# Shaping a minibinder against a UPF0178 protein

The binder covers a largely helical surface of DCS12_07635, a UPF0178 protein from Bacillota. This surface combines a cluster of aspartates, a leucine-rich patch and a helix bearing both charged and hydrophobic side chains.

Target sequence: MRIIIDGDACPQKVREICEKAANDFGVGLIIVSDIDHYIVSDFEVIVVEQGRDSVDYKIVQIFQQGDILITQDYGLASLLLGKASAIIHTAGFFINKNNIDSLLQSRYISDKIRKQGGKSKGPSKRRKEQDENFKKCLYKVLREYMSNKKGR

Starting binder, 65 residues: QISEEEKEKEIKDLIIIAFALRDILQDFIDKLHKNGISEEEEEKAEKYFFEFKRTLRKILELQSQ

Predicted structure:
Amino acid sequence: MRIIIDGDACPQKVREICEKAANDFGVGLIIVSDIDHYIVSDFEVIVVEQGRDSVDYKIVQIFQQGDILITQDYGLASLLLGKASAIIHTAGFFINKNNIDSLLQSRYISDKIRKQGGKSKGPSKRRKEQDENFKKCLYKVLREYMSNKKGR
Amino acid sequence: QISEEEKEKEIKDLIIIAFALRDILQDFIDKLHKNGISEEEEEKAEKYFFEFKRTLRKILELQSQ
């Protein structure tokens, strides 16, 4: 089990939470980002050239059964639903088979509405509550993993 | 029925299609934000979104076999 971070638009605090969790639980962590988003980490950073699609494609290429995906991209999440042990949105909620259709629909329809009605409140600002929710989601997954591993 | 090699190839091909459909949908969103889109363009975007979801469901189905 590894934590795979979509480094494109990942908040620094979310990355720091993942790095601490990887150390605390002894799991692998890989950050994938493009050349335009410089990330400094003691964990593996895979830098790809040219754009968001290059990051997404690299993640799909390296992603293994049972890995955890950290992303804000519902399209990328959808591609990995069948392989991931968990997919966690950077705002601190799970993306899964039960909510993915709603999330995709709101992404493409909400952008039409938001253009006509102005900007939506919240997505452009990080909140401390989101960071705490993210930490809770990630640590829940990792504690469950460690509990199953011990029960062997 | 299909071999693991054939399944992996089909998933890979579907992922390429999914990326292409996502790029098309993003172009509609960018156009909408810039100038708005016509009723005809909205109908096209809805068709591409249906195909995008259909492609994603096929990928999930194959990954679950």

All structures and changes in binding described here come from computation, not experiment. The binder meets the target with two helices. Each design makes substitutions in the current lead, the best binder so far, and is compared with it.

## Design 1: F19I+L25H+F52H+L56V

The binder's Phe19, in helix 1, rests against target Asp56, Tyr57 and Leu79. Its Leu25 and Phe52 meet target Tyr108, and its Leu56 meets target Ser78 and Leu79.

Predicted affinity falls sharply, and the variant cannot be placed reliably on the target. Smaller or more polar side chains probably weaken the hydrophobic face, though no one substitution can be blamed.

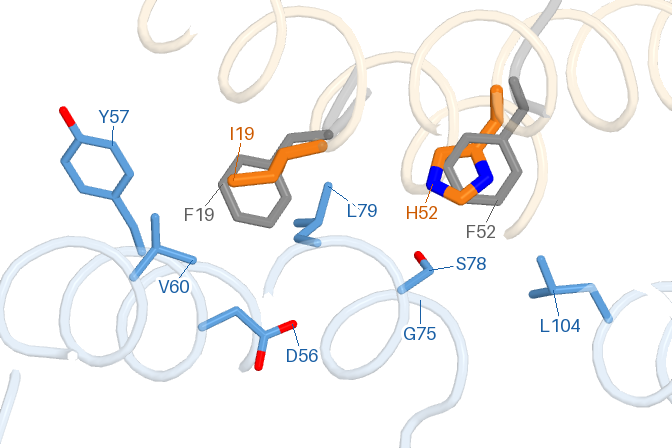
F19I and F52H near target Tyr57, Leu79 and Leu104, with old side chains gray, new ones orange and target residues blue. Here and below, any dashes link polar atoms that lie close in one sampled model; some don't hold up in repeat predictions, and the text doesn't count them.

## Design 2: F19M+H33D+K34W+K53Y

Besides Phe19, this changes the binder's His33, which lies against target Asp111 and Lys115; Lys34, which has no lasting contact; and Lys53, which grazes target Asp101.

Predicted binding is much weaker, with no dependable arrangement of the complex. Losing the aromatic ring may matter, as may placing an acid beside target Asp111.

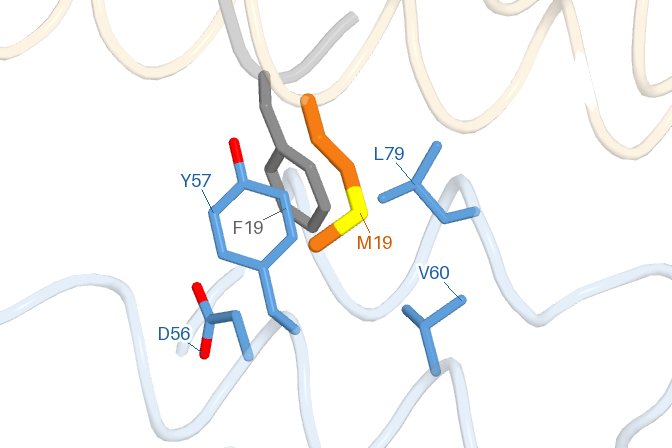
F19M with target Asp56, Tyr57, Val60 and Leu79.

## Design 3: I15Y+L56M

The binder's Ile15 touches target Val60 and Leu79 from helix 1, while its Leu56 reaches Ser78 and Leu79 from helix 2.

Predicted affinity is essentially unchanged, so the starting binder remains the current lead. The variant sits differently, with Tyr15 contacting target Leu104 and hydrogen bonding to its backbone, and Met56 just brushing that residue. New contacts may simply offset lost ones.

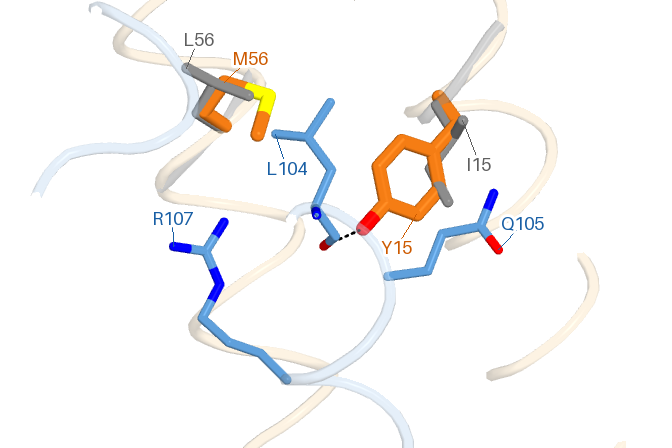
I15Y and L56M with target Leu104, Gln105 and Arg107, the old binder overlaid on the new pose.

## Design 4: A18L+F52V

The binder's Ala18 only skims target Leu79, and its Phe52 leans on target Tyr108.

The pair is predicted to impair binding, and the placement becomes uncertain. Added bulk on helix 1 may not make up for the ring removed from helix 2.

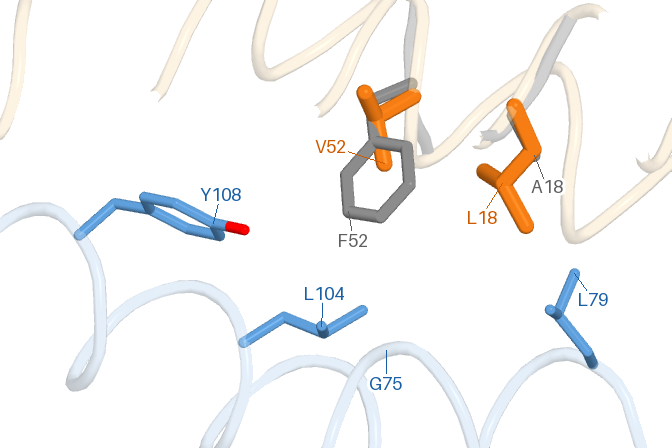
A18L and F52V near target Gly75, Leu79, Leu104 and Tyr108, overlaid on the earlier pose.

## Design 5: F19W+D23E+L25E+F49Q

Alongside Phe19 and Leu25, this alters the binder's Asp23, close to the like-charged target Asp53, and its Phe49, which covers target Leu104, Gln105 and Tyr108.

The design is predicted to bind far worse, and no trustworthy complex emerges. Glutamate and glutamine are plausibly poor partners for the hydrophobic surface around target Tyr108, and tryptophan may be too bulky.

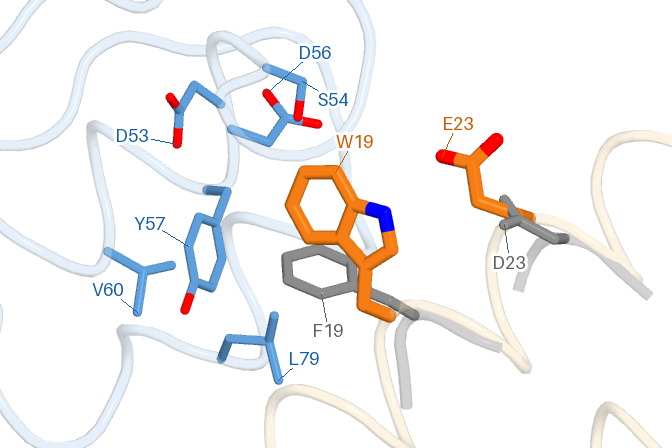
F19W and D23E near target Asp53, Asp56, Tyr57 and Leu79.

## Design 6: L56T+L60F

Both positions lie in helix 2. The binder's Leu56 contacts target Ser78 and Leu79, and its Leu60 contacts target Leu81 and Lys97.

Predicted affinity rises greatly, making this the current lead. Thr56 keeps the contact with Ser78, while Phe60 retains Leu81 and Lys97 and adds target Gly82. Elsewhere, the binder's Phe19 gains target Val60, its Ile15 loses Leu79, and its Phe52 trades Tyr108 for Leu104.

A flat ring can lie close against glycine, and a smaller neighbor may let the helix settle. The gain belongs to the pair, since neither substitution is tested alone.

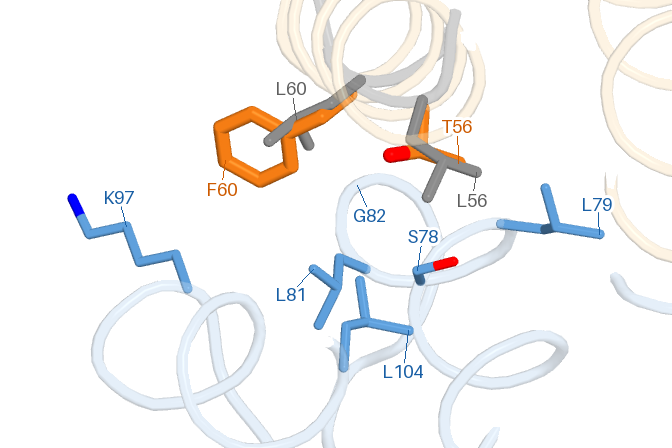
L56T and L60F with target Ser78, Leu81, Gly82 and Lys97.

## Design 7: R22V+F52I

The binder's Arg22 forms salt bridges with target Asp53, Asp56 and Asp73. Its Phe52 now rests on target Leu104.

Predicted binding is far weaker, and the binder's position is unresolved. Valine cannot balance the clustered negative charges, a likely cost, although the lost ring may also contribute.

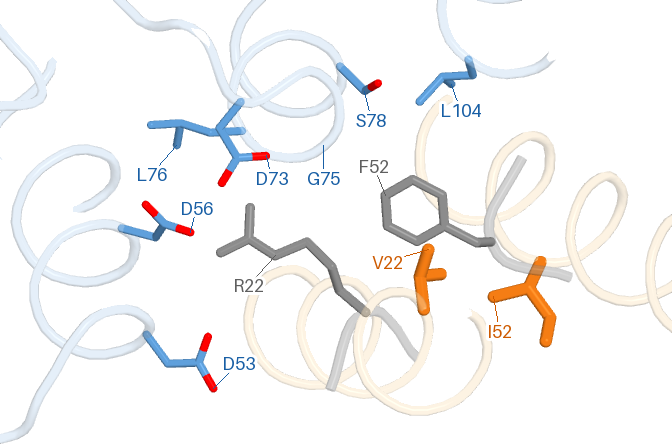
R22V and F52I near target Asp53, Asp56, Asp73 and Leu104.

## Design 8: F19M+H33T+E46Q+F49W

In the current lead, Phe19 nestles among target Asp53, Asp56, Tyr57, Val60 and Leu79, and Phe49 spans target Leu104, Gln105, Tyr108 and Ile109. The binder's His33 has no persistent partner, and its Glu46 grazes target Ile109.

Predicted affinity decreases steeply, leaving no credible model of the complex. Reshaping two well-engaged side chains seems a likelier cause than the peripheral changes.

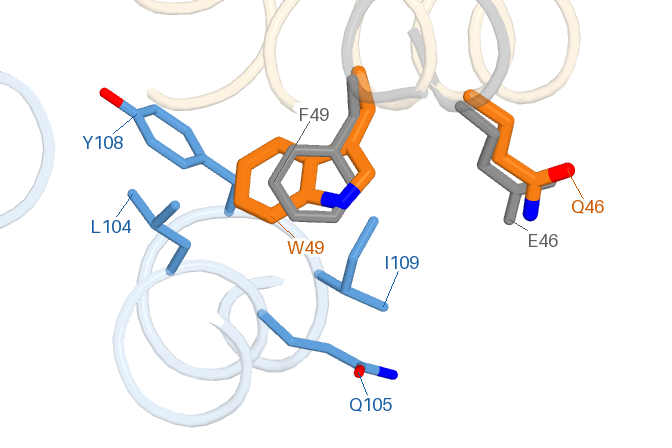
F49W and E46Q near target Leu104, Gln105, Tyr108 and Ile109, overlaid on the earlier pose.

## Design 9: E42L+Q63W

The binder's Glu42 makes no regular contact. Its Gln63, late in helix 2, hydrogen bonds to the backbone of target Leu79 and Gly82 and lies against Gly82 and Lys83.

These substitutions are predicted to impair binding severely, and the docking is uncertain. A rigid indole probably cannot reproduce the hydrogen bonds of glutamine's slender amide.

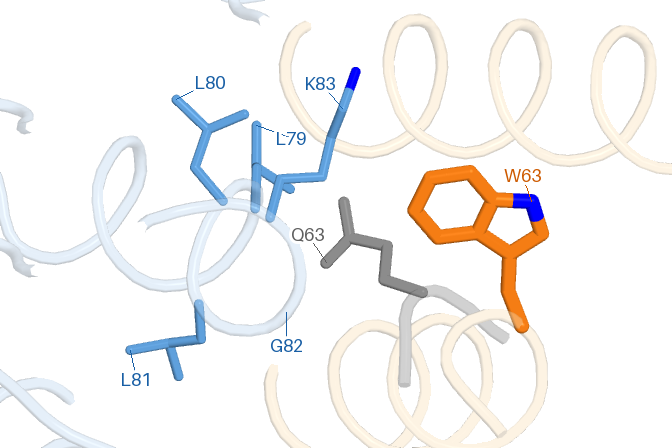
Q63W beside target Leu79 through Lys83, overlaid on the earlier pose.

## Design 10: F19A+R22K

These binder positions are a turn apart in helix 1, with Phe19 against target Tyr57, Val60 and Leu79, and Arg22 paired with the target's aspartates.

Predicted affinity drops heavily. The binder adopts another pose, in which Ala19 has no stable contact and Lys22 lies on target Ser78 and Leu79. Without the ring, the helix may lose the support that holds its positive charge beside the aspartates.

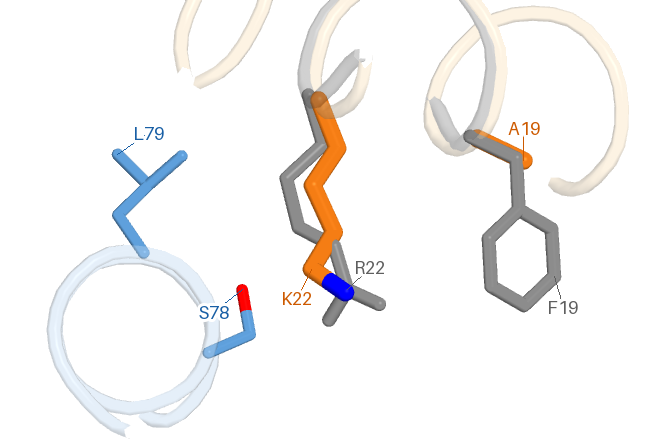
F19A and R22K with target Ser78 and Leu79, the old binder overlaid on the new pose.

## Design 11: F19K

Only the binder's Phe19 changes, at the junction of target Asp53 and Asp56 with Tyr57, Val60 and Leu79.

The variant is predicted to bind worse. It repositions, and Lys19 forms a salt bridge with target Asp101 instead. Despite the nearby acids, the original site appears to need a hydrophobic ring more than another charge.

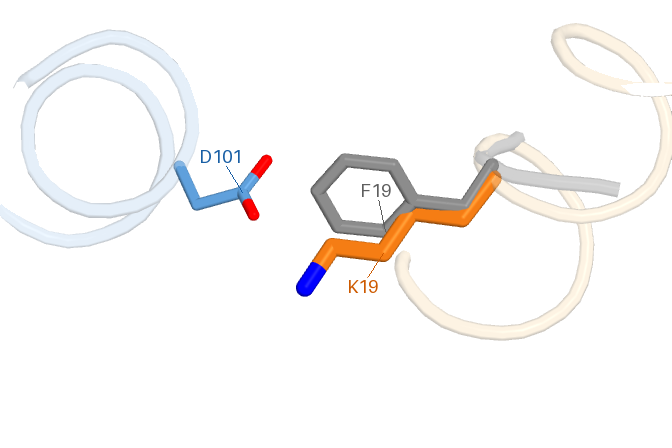
F19K with target Asp101, the old binder overlaid on the new pose.

## Design 12: R22K

Here the binder's Arg22, which bridges target Asp53, Asp56 and Asp73, is replaced on its own.

Predicted binding is stronger, and this becomes the current lead. Lys22 preserves those salt bridges and also touches target Gly75. Its compact charged tip may fit the cluster more closely. The result also points to F19A as the liability in design 10.

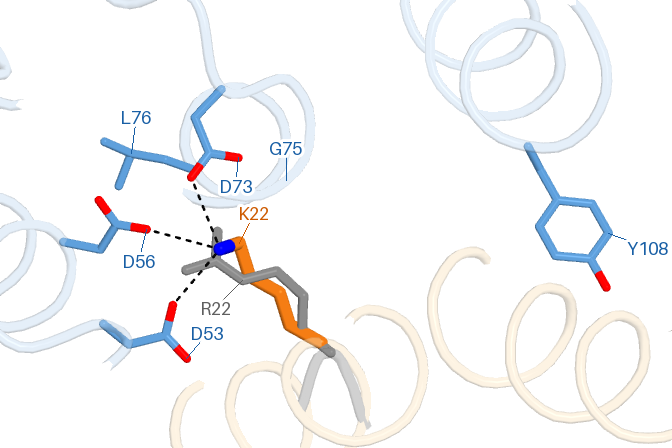
R22K with target Asp53, Asp56, Asp73 and Gly75.

## Design 13: Q26N+D30S+R57Y+Q63L

The binder's Gln26 now lies against target Arg52, with which its Asp30 forms a salt bridge. Its Arg57 pairs with target Asp101, and its Gln63 bonds to the target backbone.

A large fall in predicted affinity follows, with no convincing placement. The new side chains can supply neither the salt bridges nor Gln63's hydrogen bonds, so the losses probably add up.

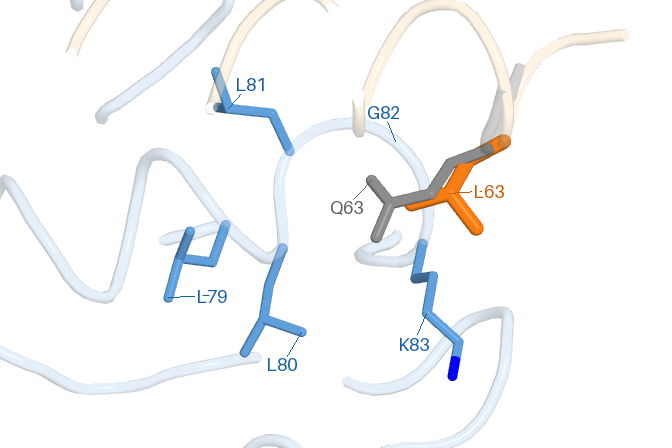
Q63L beside target Leu79 through Lys83, overlaid on the earlier pose.

## Design 14: E42I

In the current lead, the binder's Glu42 forms a salt bridge with target Lys112.

Predicted affinity decreases. Ile42 contacts target Ile113 and Arg114 instead, and this packing apparently does not repay the lost charge pair.

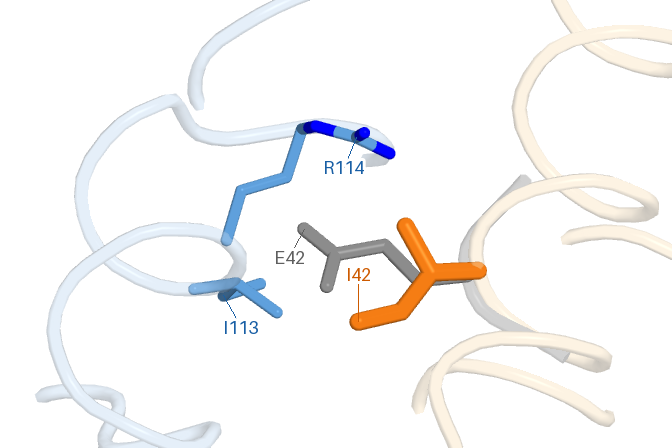
E42I with target Ile113 and Arg114, the old binder overlaid on the new pose.

## Design 15: D30M+F52Y+I59F+F60Y

The binder's Asp30 pairs with target Arg52, and its Phe52 touches target Gly75 and Leu104. Its Ile59 skims target Leu79, while its Phe60 covers target Leu81, Gly82 and Lys97.

The design is predicted to bind much worse, and its orientation remains undetermined. Added hydroxyls and bulk may crowd helix 2, while methionine forfeits a salt bridge.

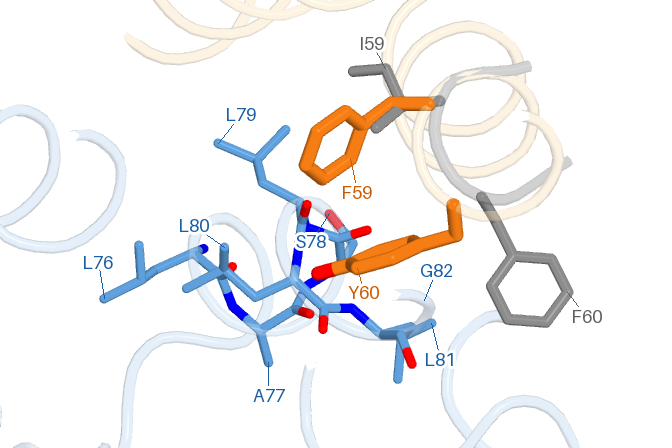
I59F and F60Y beside target Leu76 through Gly82, overlaid on the earlier pose.

## Design 16: A45S+E46Q+F49L+K53M

All these positions lie in helix 2. The binder's Ala45 and Glu46 have no consistent contacts, its Phe49 touches target Leu104 and Gln105, and its Lys53 grazes target Asp101 and Leu104.

The combination is predicted to improve binding and becomes the current lead. Leu49 keeps the old contacts and adds target Tyr108 and Ile109, Met53 lies against target Asp101, and Ser45 and Gln46 stay unengaged. Leucine may fit the target helix better than a rigid ring, but the substitutions share the credit.

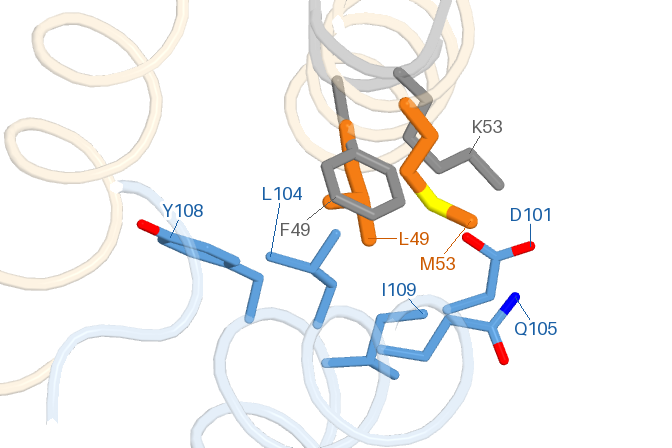
F49L and K53M with target Asp101, Leu104, Gln105, Tyr108 and Ile109.

## What the predictions favor

Design 16 is the best overall, carrying R22K+A45S+E46Q+F49L+K53M+L56T+L60F. It is predicted to bind far better than the starting binder, with a confidently modelled interface.

Final sequence: QISEEEKEKEIKDLIIIAFALKDILQDFIDKLHKNGISEEEEEKSQKYLFEFMRTTRKIFELQSQ

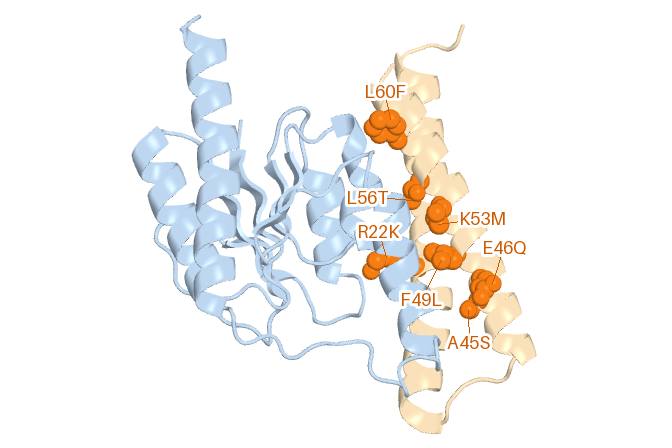
The final complex, with the target pale blue, the binder pale orange and side chains that differ from the start as orange spheres.

On binder helix 1, the predictions favor phenylalanine at 19 against target Tyr57, Val60 and Leu79, and lysine at 22 among target Asp53, Asp56 and Asp73. Single substitutions support both choices. In the final model, binder Leu25 and Ile29 cover target Tyr108, while binder Asp23, Asp27 and Asp30 pair with target Arg52.

On helix 2, the evidence comes mostly from combinations. It favors hydrophobic Leu49 and Phe52 around target Leu104, small Thr56 by target Ser78, and aromatic Phe60 over target Leu81 and Gly82. Binder Arg57 supplies a charge for target Asp101, and Gln63 an amide for the target backbone.

The predictions discourage replacing Phe19, Phe52 or Gln63, putting polar groups on the hydrophobic face, and trading salt bridges for nonpolar contacts, even at a peripheral position such as the binder's Glu42.